Interviewer: An arginine juts from a helix of our target, a Clostridium phage tail protein or possibly one domain of it, with more basic residues around it and two tyrosines on a nearby strand.

The target sequence is: MNDIWISTLDRKEVLQFPWLPPQLPSYEQIGSDEEFETFNNGTYLLQGSVNNFGFELTGKLPQKAYAFNKSSFENTDKIISLLIRARRKNFAIRFVSSVNNKEVMNLVMAVGGFAYSYDKVGNVIYTATLKQWKVFE

The starting minibinder is: HNFSLKVVLKYTMPEISQEYEQMISDYKSGKISRKEAKRDNKQLLRVLRKIKREKLGNFSPVLLKEQIEQVEDSAEEYGWDISDVPSSN

Co-folded model of the target and the binder:
Amino acid sequence: MNDIWISTLDRKEVLQFPWLPPQLPSYEQIGSDEEFETFNNGTYLLQGSVNNFGFELTGKLPQKAYAFNKSSFENTDKIISLLIRARRKNFAIRFVSSVNNKEVMNLVMAVGGFAYSYDKVGNVIYTATLKQWKVFE
Amino acid sequence: HNFSLKVVLKYTMPEISQEYEQMISDYKSGKISRKEAKRDNKQLLRVLRKIKREKLGNFSPVLLKEQIEQVEDSAEEYGWDISDVPSSN
Repeated sequence: MNDIWISTLDRKEVLQFPWLPPQLPSYEQIGSDEEFETFNNGTYLLQGSVNNFGFELTGKLPQKAYAFNKSSFENTDKIISLLIRARRKNFAIRFVSSVNNKEVMNLVMAVGGFAYSYDKVGNVIYTATLKQWKVFE
Repeated sequence: HNFSLKVVLKYTMPEISQEYEQMISDYKSGKISRKEAKRDNKQLLRVLRKIKREKLGNFSPVLLKEQIEQVEDSAEEYGWDISDVPSSN
């Protein structure tokens, strides 16, 4: 079972994507860049600030009930609203993905960008840019 | 930017959002004056609140609420008085 969830960090809003994007994000180590950024800060841990992991999520979301919806289509507008608010008000969200019933990604993310439109049948087409939330000392 | 009721009702919510972001961008870059931006912001707020209050058009209640909040937040950020705009109720 493949799934994507987003939530507020306090879990007051927890939303399952009713449709998955055709390309699920993968957790890839971009390790050499990590060492560049933390070298000069005096904290040697090579912190999350050097881990500039991010991805673009592009897909569709339903505006009505379809038999293959993984969750209610009513989540569509709530997902859009959460991503817009997180971008505008600059707060973090939690992004969780699973593949074959195994959690493969569970990250605190910033929303770097979000755009959406409607297709000819009225479903949503979206692009979201997610970046790992920076912890700055 | 023309945010009359007739114009807004012709657009989808993402189109309204895009046009609004363009107006704010134009203001921040100096392409339009503070007076023009304040006027356009107030016009859109008045129209969106009317749409919500009278349930006009076919807009998502969730996304309409979010757009109204964005327009209100801009007025607070830039010090634009919106106290004379009728509420959504």

How do they meet?

Designer: That arginine is the target's Arg88. The binder's fourth helix lies against it, with Glu66 forming salt bridges to Arg85 and Arg88, and Asp73 also pairing with Arg88. Further along, the binder's Leu63 touches the target's Asp77, Ile80 and Tyr116, and its Ser60 hydrogen bonds to Asp77. The binder's Thr12 and Pro14 cover the tyrosine strand. All the structures and outcomes we discuss are computed, and none has been measured.

Interviewer: Each variant is built on the incumbent, the best design so far, and compared with it. What does the binder mutation Gln70His do?

Designer: It ranks better and becomes the incumbent. Like the glutamine, this fourth-helix histidine rests against the target's Arg88, while Glu66 loses its salt bridge to Arg85. A flat ring may suit arginine's flat guanidinium group, though the contacts alone don't explain the gain.

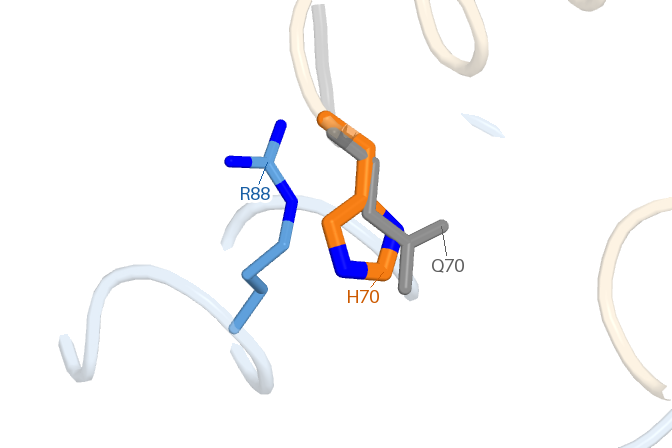
Gln70His beside the target's Arg88, with the old side chain gray, the new one orange and target residues blue. Throughout, dashed lines are the polar contacts of just the one model drawn; a bond that most other predictions lack is treated as absent in the text.

Interviewer: And Val62Ile, on the same helix?

Designer: The modelled interaction gets stronger, so isoleucine is carried forward. Valine touches the target's Asp77, and isoleucine reaches Lys78 as well. Its extra carbon plausibly covers some of the lysine's nonpolar stem.

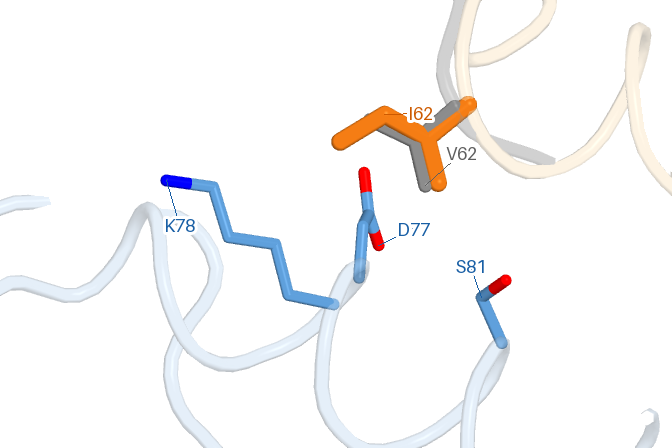
Val62Ile with the target's Asp77, Lys78 and Ser81.

Interviewer: What about Met13His, Pro14Asp and Ile62Val together?

Designer: That variant ranks far worse, with no reliable bound arrangement. In the incumbent's second helix, Met13 grazes the target's Tyr116 and Tyr118, and Pro14 sits against both. Putting a charge against those rings could be costly, but the Lys78 contact made by Ile62 is also at stake, so no single mutation can take the blame.

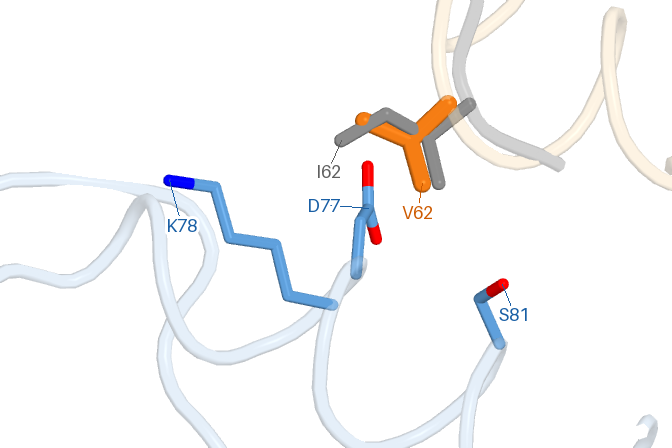
Ile62Val with the target's Asp77, Lys78 and Ser81.

Interviewer: How does Val7Glu fare?

Designer: It is predicted to be tolerated, ranking about level, and the incumbent stays. Neither side chain at this first-helix position keeps in contact with the target, which probably explains the indifference.

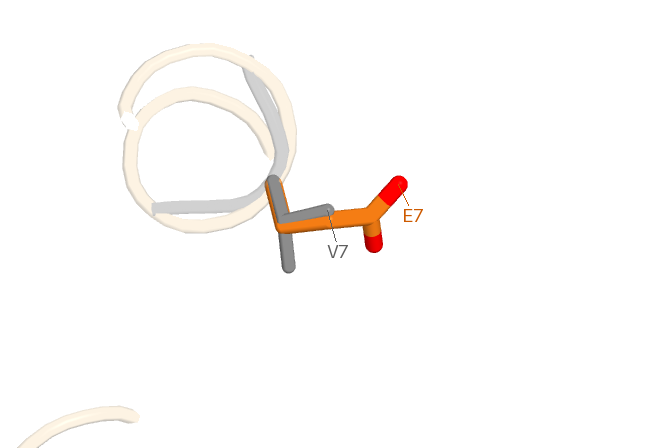
Val7Glu, with no target residue near enough to draw.

Interviewer: Back on the fourth helix, what happens with Leu63Ser?

Designer: It scores far below the incumbent, and its placement on the target becomes uncertain. Leucine nestles among the target's Asp77, Ile80, Ser81 and Tyr116, spanning helix and strand. Serine is short and polar, so it likely leaves that largely nonpolar space unfilled.

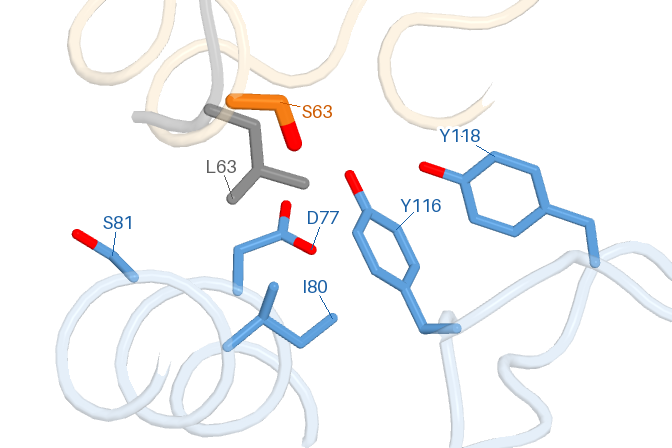
Leu63Ser, laid onto the earlier design's pose, with the target's Asp77, Ile80, Ser81, Tyr116 and Tyr118.

Interviewer: And Pro14Arg?

Designer: The modelled interaction gets much weaker. Arginine touches the target's Tyr116 and hydrogen bonds to its backbone, but gives up proline's contact with Tyr118. The binder's Leu63 also loses Ser81 and Tyr116. I infer that compact proline lets both parts of the binder settle closely, and one new hydrogen bond cannot make up for that fit.

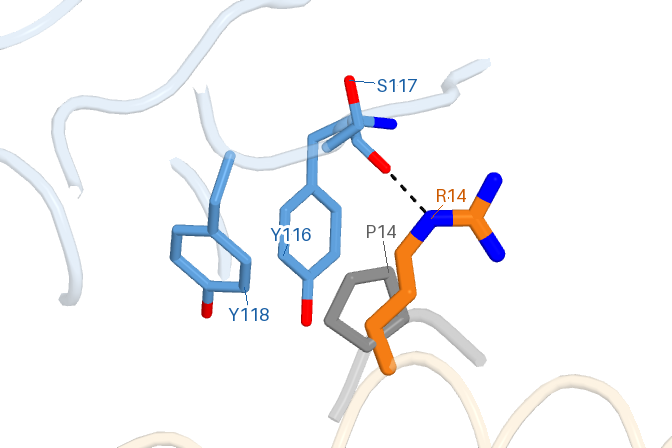
Pro14Arg with the target's Tyr116, Ser117 and Tyr118.

Interviewer: What comes of Glu19Arg, Asp40Asn and Val47Ala in combination?

Designer: They are predicted to be advantageous, and all three enter the incumbent. Position 19 is in the second helix and the others are in the third. None has a lasting target contact before or after, so the contacts offer no explanation. An effect on the binder's own fold is possible, but we can't credit any one mutation.

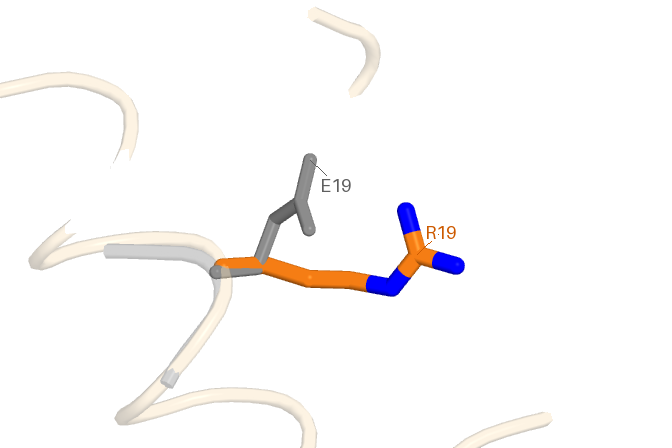
Glu19Arg, with no target residue close enough to show.

Interviewer: What about Met13Ile, Pro14Arg and Ile62Gly?

Designer: This combination ranks far worse and has no dependable binding pose. It replaces Met13, which brushes the target's Tyr116, along with the proline against both tyrosines and the isoleucine against Asp77 and Lys78. Pro14Arg is already predicted to be very damaging alone, and glycine may loosen the fourth helix, but their shares here are unknown.

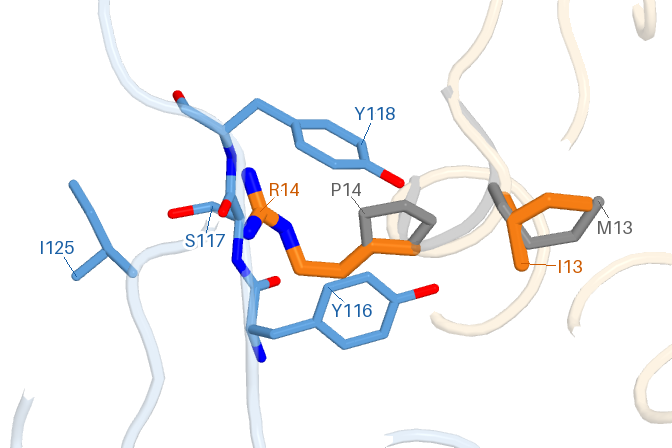
Pro14Arg and Met13Ile, laid onto the earlier design's pose, with the target's Tyr116, Ser117, Tyr118 and Ile125.

Interviewer: How does Glu69Arg compare?

Designer: It scores below the incumbent. This fourth-helix glutamate only skims the target's Arg88 and Lys89, whereas arginine brings a positive charge close to Lys89. Repulsion is the likely cost, even though the binder's Asp73 gains a salt bridge to that lysine.

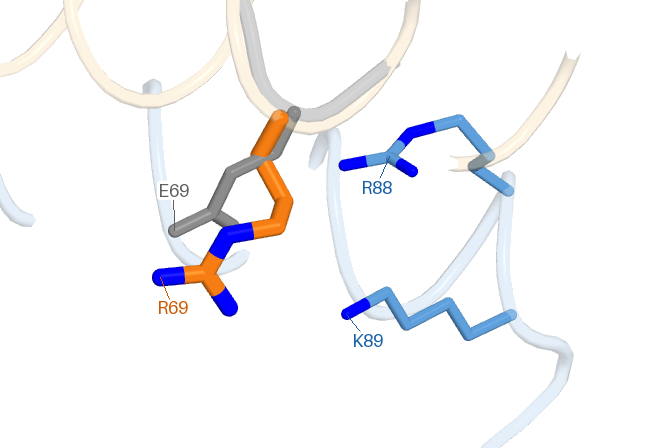
Glu69Arg with the target's Arg88 and Lys89.

Interviewer: And Lys65Asp, one turn away?

Designer: The ranking is essentially unchanged, so it isn't adopted. Neither residue engages the target steadily. The binder's Glu69 gains a salt bridge to the target's Lys89, but that brings no evident benefit here.

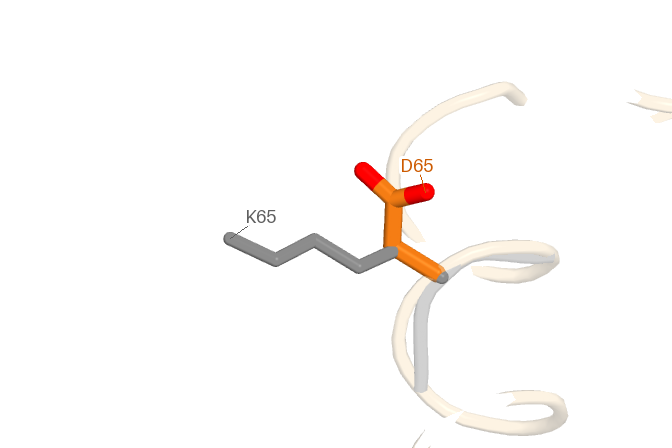
Lys65Asp, with no target residue within drawing range.

Interviewer: What does Glu66Ala do?

Designer: The modelled interaction gets weaker. Glutamate lies against the target's Ile84 and Arg85 and pairs with Arg88, while alanine merely brushes Ser81. Losing both the charge and the packing probably accounts for it, though this mutation can't separate them.

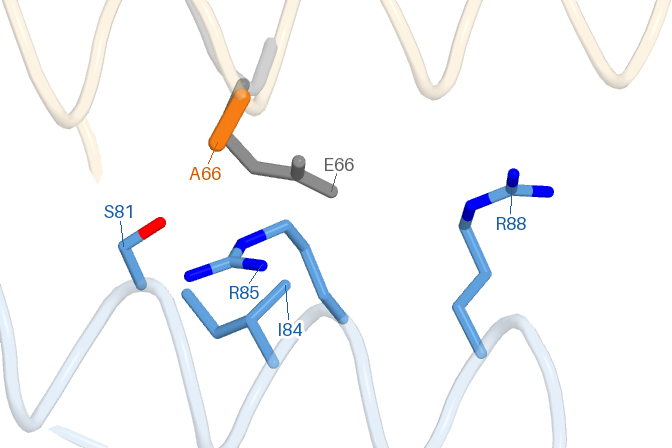
Glu66Ala with the target's Ser81, Ile84, Arg85 and Arg88.

Interviewer: Suppose Glu66Pro, Glu69Ile and His70Tyr come together?

Designer: The variant scores far below the incumbent. Proline only grazes the target's Ser81, Arg85 and Arg88, isoleucine hardly reaches Lys89, and tyrosine stays against Arg88. The binder's Ser17 and Gln67 gain hydrogen bonds to Arg88, while its Asp73 switches from Arg88 to Lys89. Two acids vanish from beside a basic patch, and proline may distort the helix; either could outweigh the new bonds.

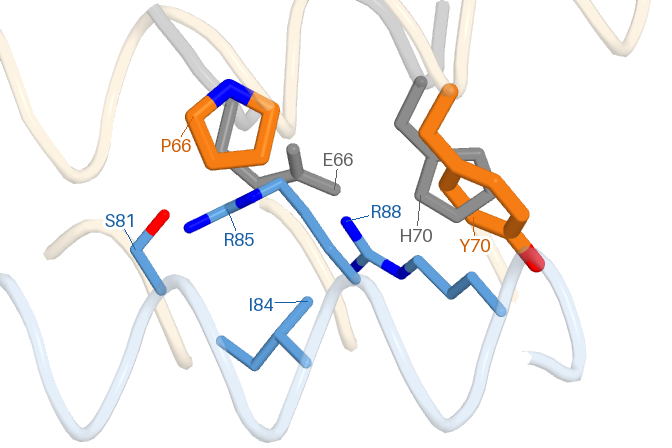
Glu66Pro and His70Tyr with the target's Ser81, Ile84, Arg85 and Arg88.

Interviewer: And Glu66Tyr by itself?

Designer: That is predicted to be very damaging. Tyrosine keeps the packing against the target's Ile84 and Arg85 but cannot form the salt bridge, and the binder's Asp73 again leaves Arg88 for Lys89. Packing alone seems insufficient, and since alanine costs less, the ring's bulk may add a penalty.

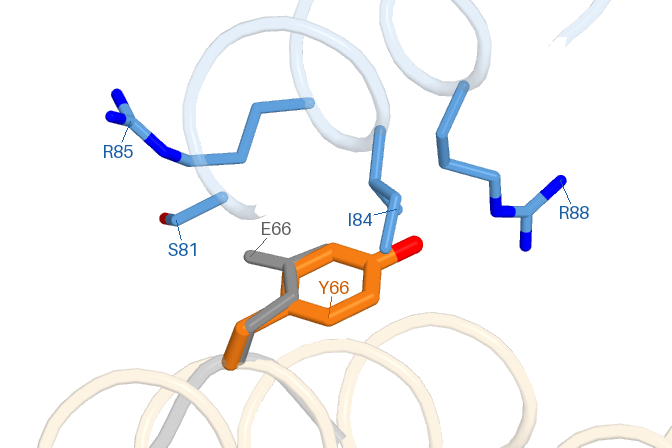
Glu66Tyr with the target's Ser81, Ile84, Arg85 and Arg88.

Interviewer: What about Glu66Lys?

Designer: It ranks far worse, and no trustworthy pose emerges. A positive side chain replaces the acid that lay by the target's Arg85 and paired with Arg88, so attraction presumably turns into repulsion.

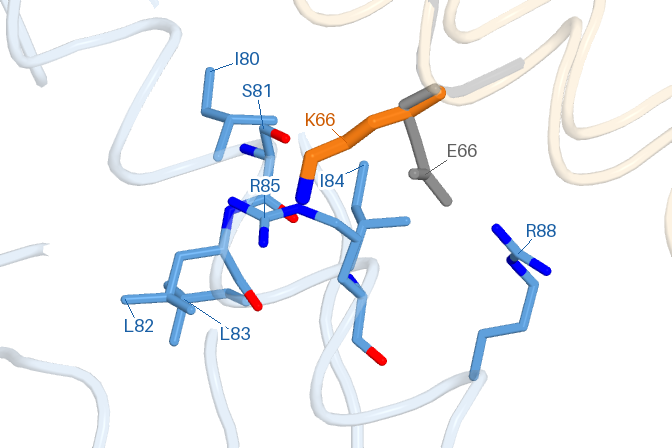
Glu66Lys, laid onto the earlier design's pose, with the target's Ile80, Ser81, Leu82, Leu83, Ile84, Arg85 and Arg88.

Interviewer: How do Val7Glu, Lys65Asp and Glu66Asp fare as a set?

Designer: They score above the incumbent, and all are carried forward. Positions 7 and 65 still have no steady target contact. Asp66 gives up Ile84 and the Arg88 salt bridge, but stays against Arg85 and hydrogen bonds to Ser81. The binder's Ser17 and Gln67 now hydrogen bond to Arg88, and its Glu69 pairs with Lys89. Meanwhile Ile62 loses Asp77 and Lys78, and Leu63 loses Asp77.

The shorter acid may keep a favorable charge while letting other groups reach Arg88. The other two mutations made little difference singly on earlier incumbents, which points toward Asp66, but no variant isolates it.

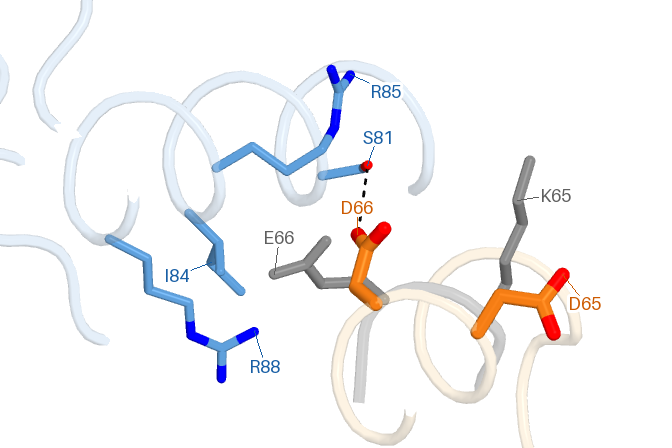
Glu66Asp and Lys65Asp with the target's Ser81, Ile84, Arg85 and Arg88.

Interviewer: And Gln67Trp, next door?

Designer: The modelled interaction gets much weaker. Tryptophan leans on the target's Arg88 where glutamine made a hydrogen bond, and the binder's Ser17 loses its bond to Arg88 too. Ile62 regains Lys78, but the large ring appears to disrupt a more valuable polar arrangement.

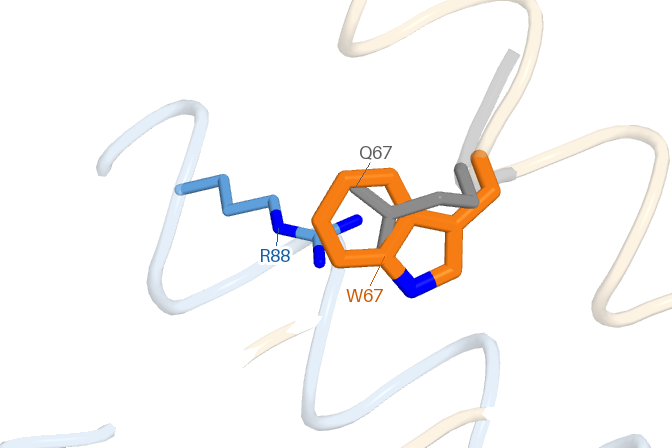
Gln67Trp beside the target's Arg88.

Interviewer: Which design comes out best overall?

Designer: The one carrying Val7Glu, Glu19Arg, Asp40Asn, Val47Ala, Val62Ile, Lys65Asp, Glu66Asp and Gln70His. It ranks far better than the start, and its interface is predicted with confidence.

Its sequence is: HNFSLKEVLKYTMPEISQRYEQMISDYKSGKISRKEAKRNNKQLLRALRKIKREKLGNFSPILLDDQIEHVEDSAEEYGWDISDVPSSN

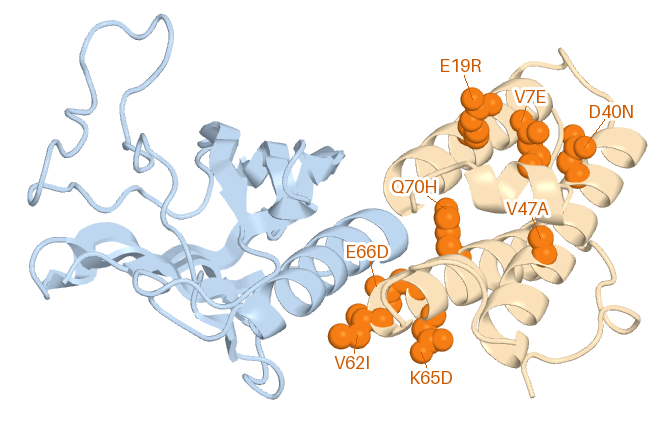
The final complex, with the target pale blue, the binder pale orange and side chains that differ from the start as orange spheres.

Interviewer: So what does this target want from a binder?

Designer: The predictions favor close nonpolar packing at one end of the site. That means compact proline at binder position 14 against the target's Tyr116 and Tyr118, and leucine at 63 against Ile80, Ser81 and Tyr116. Thr12 and Ser60 flank these contacts, though neither is varied. Isoleucine at 62 helps when introduced, but its contacts don't persist.

At the basic end, they favor an acid at 66, aspartate in the best design, and glutamate at 69 facing the target's Lys89. Around the target's Arg88, they favor histidine at 70 for packing and glutamine at 67 for hydrogen bonding, joined by Ser17. They disfavor positive charge at 14, 66 or 69, bulky aromatics at 66 or 67, and shrinking Leu63 to a small polar residue.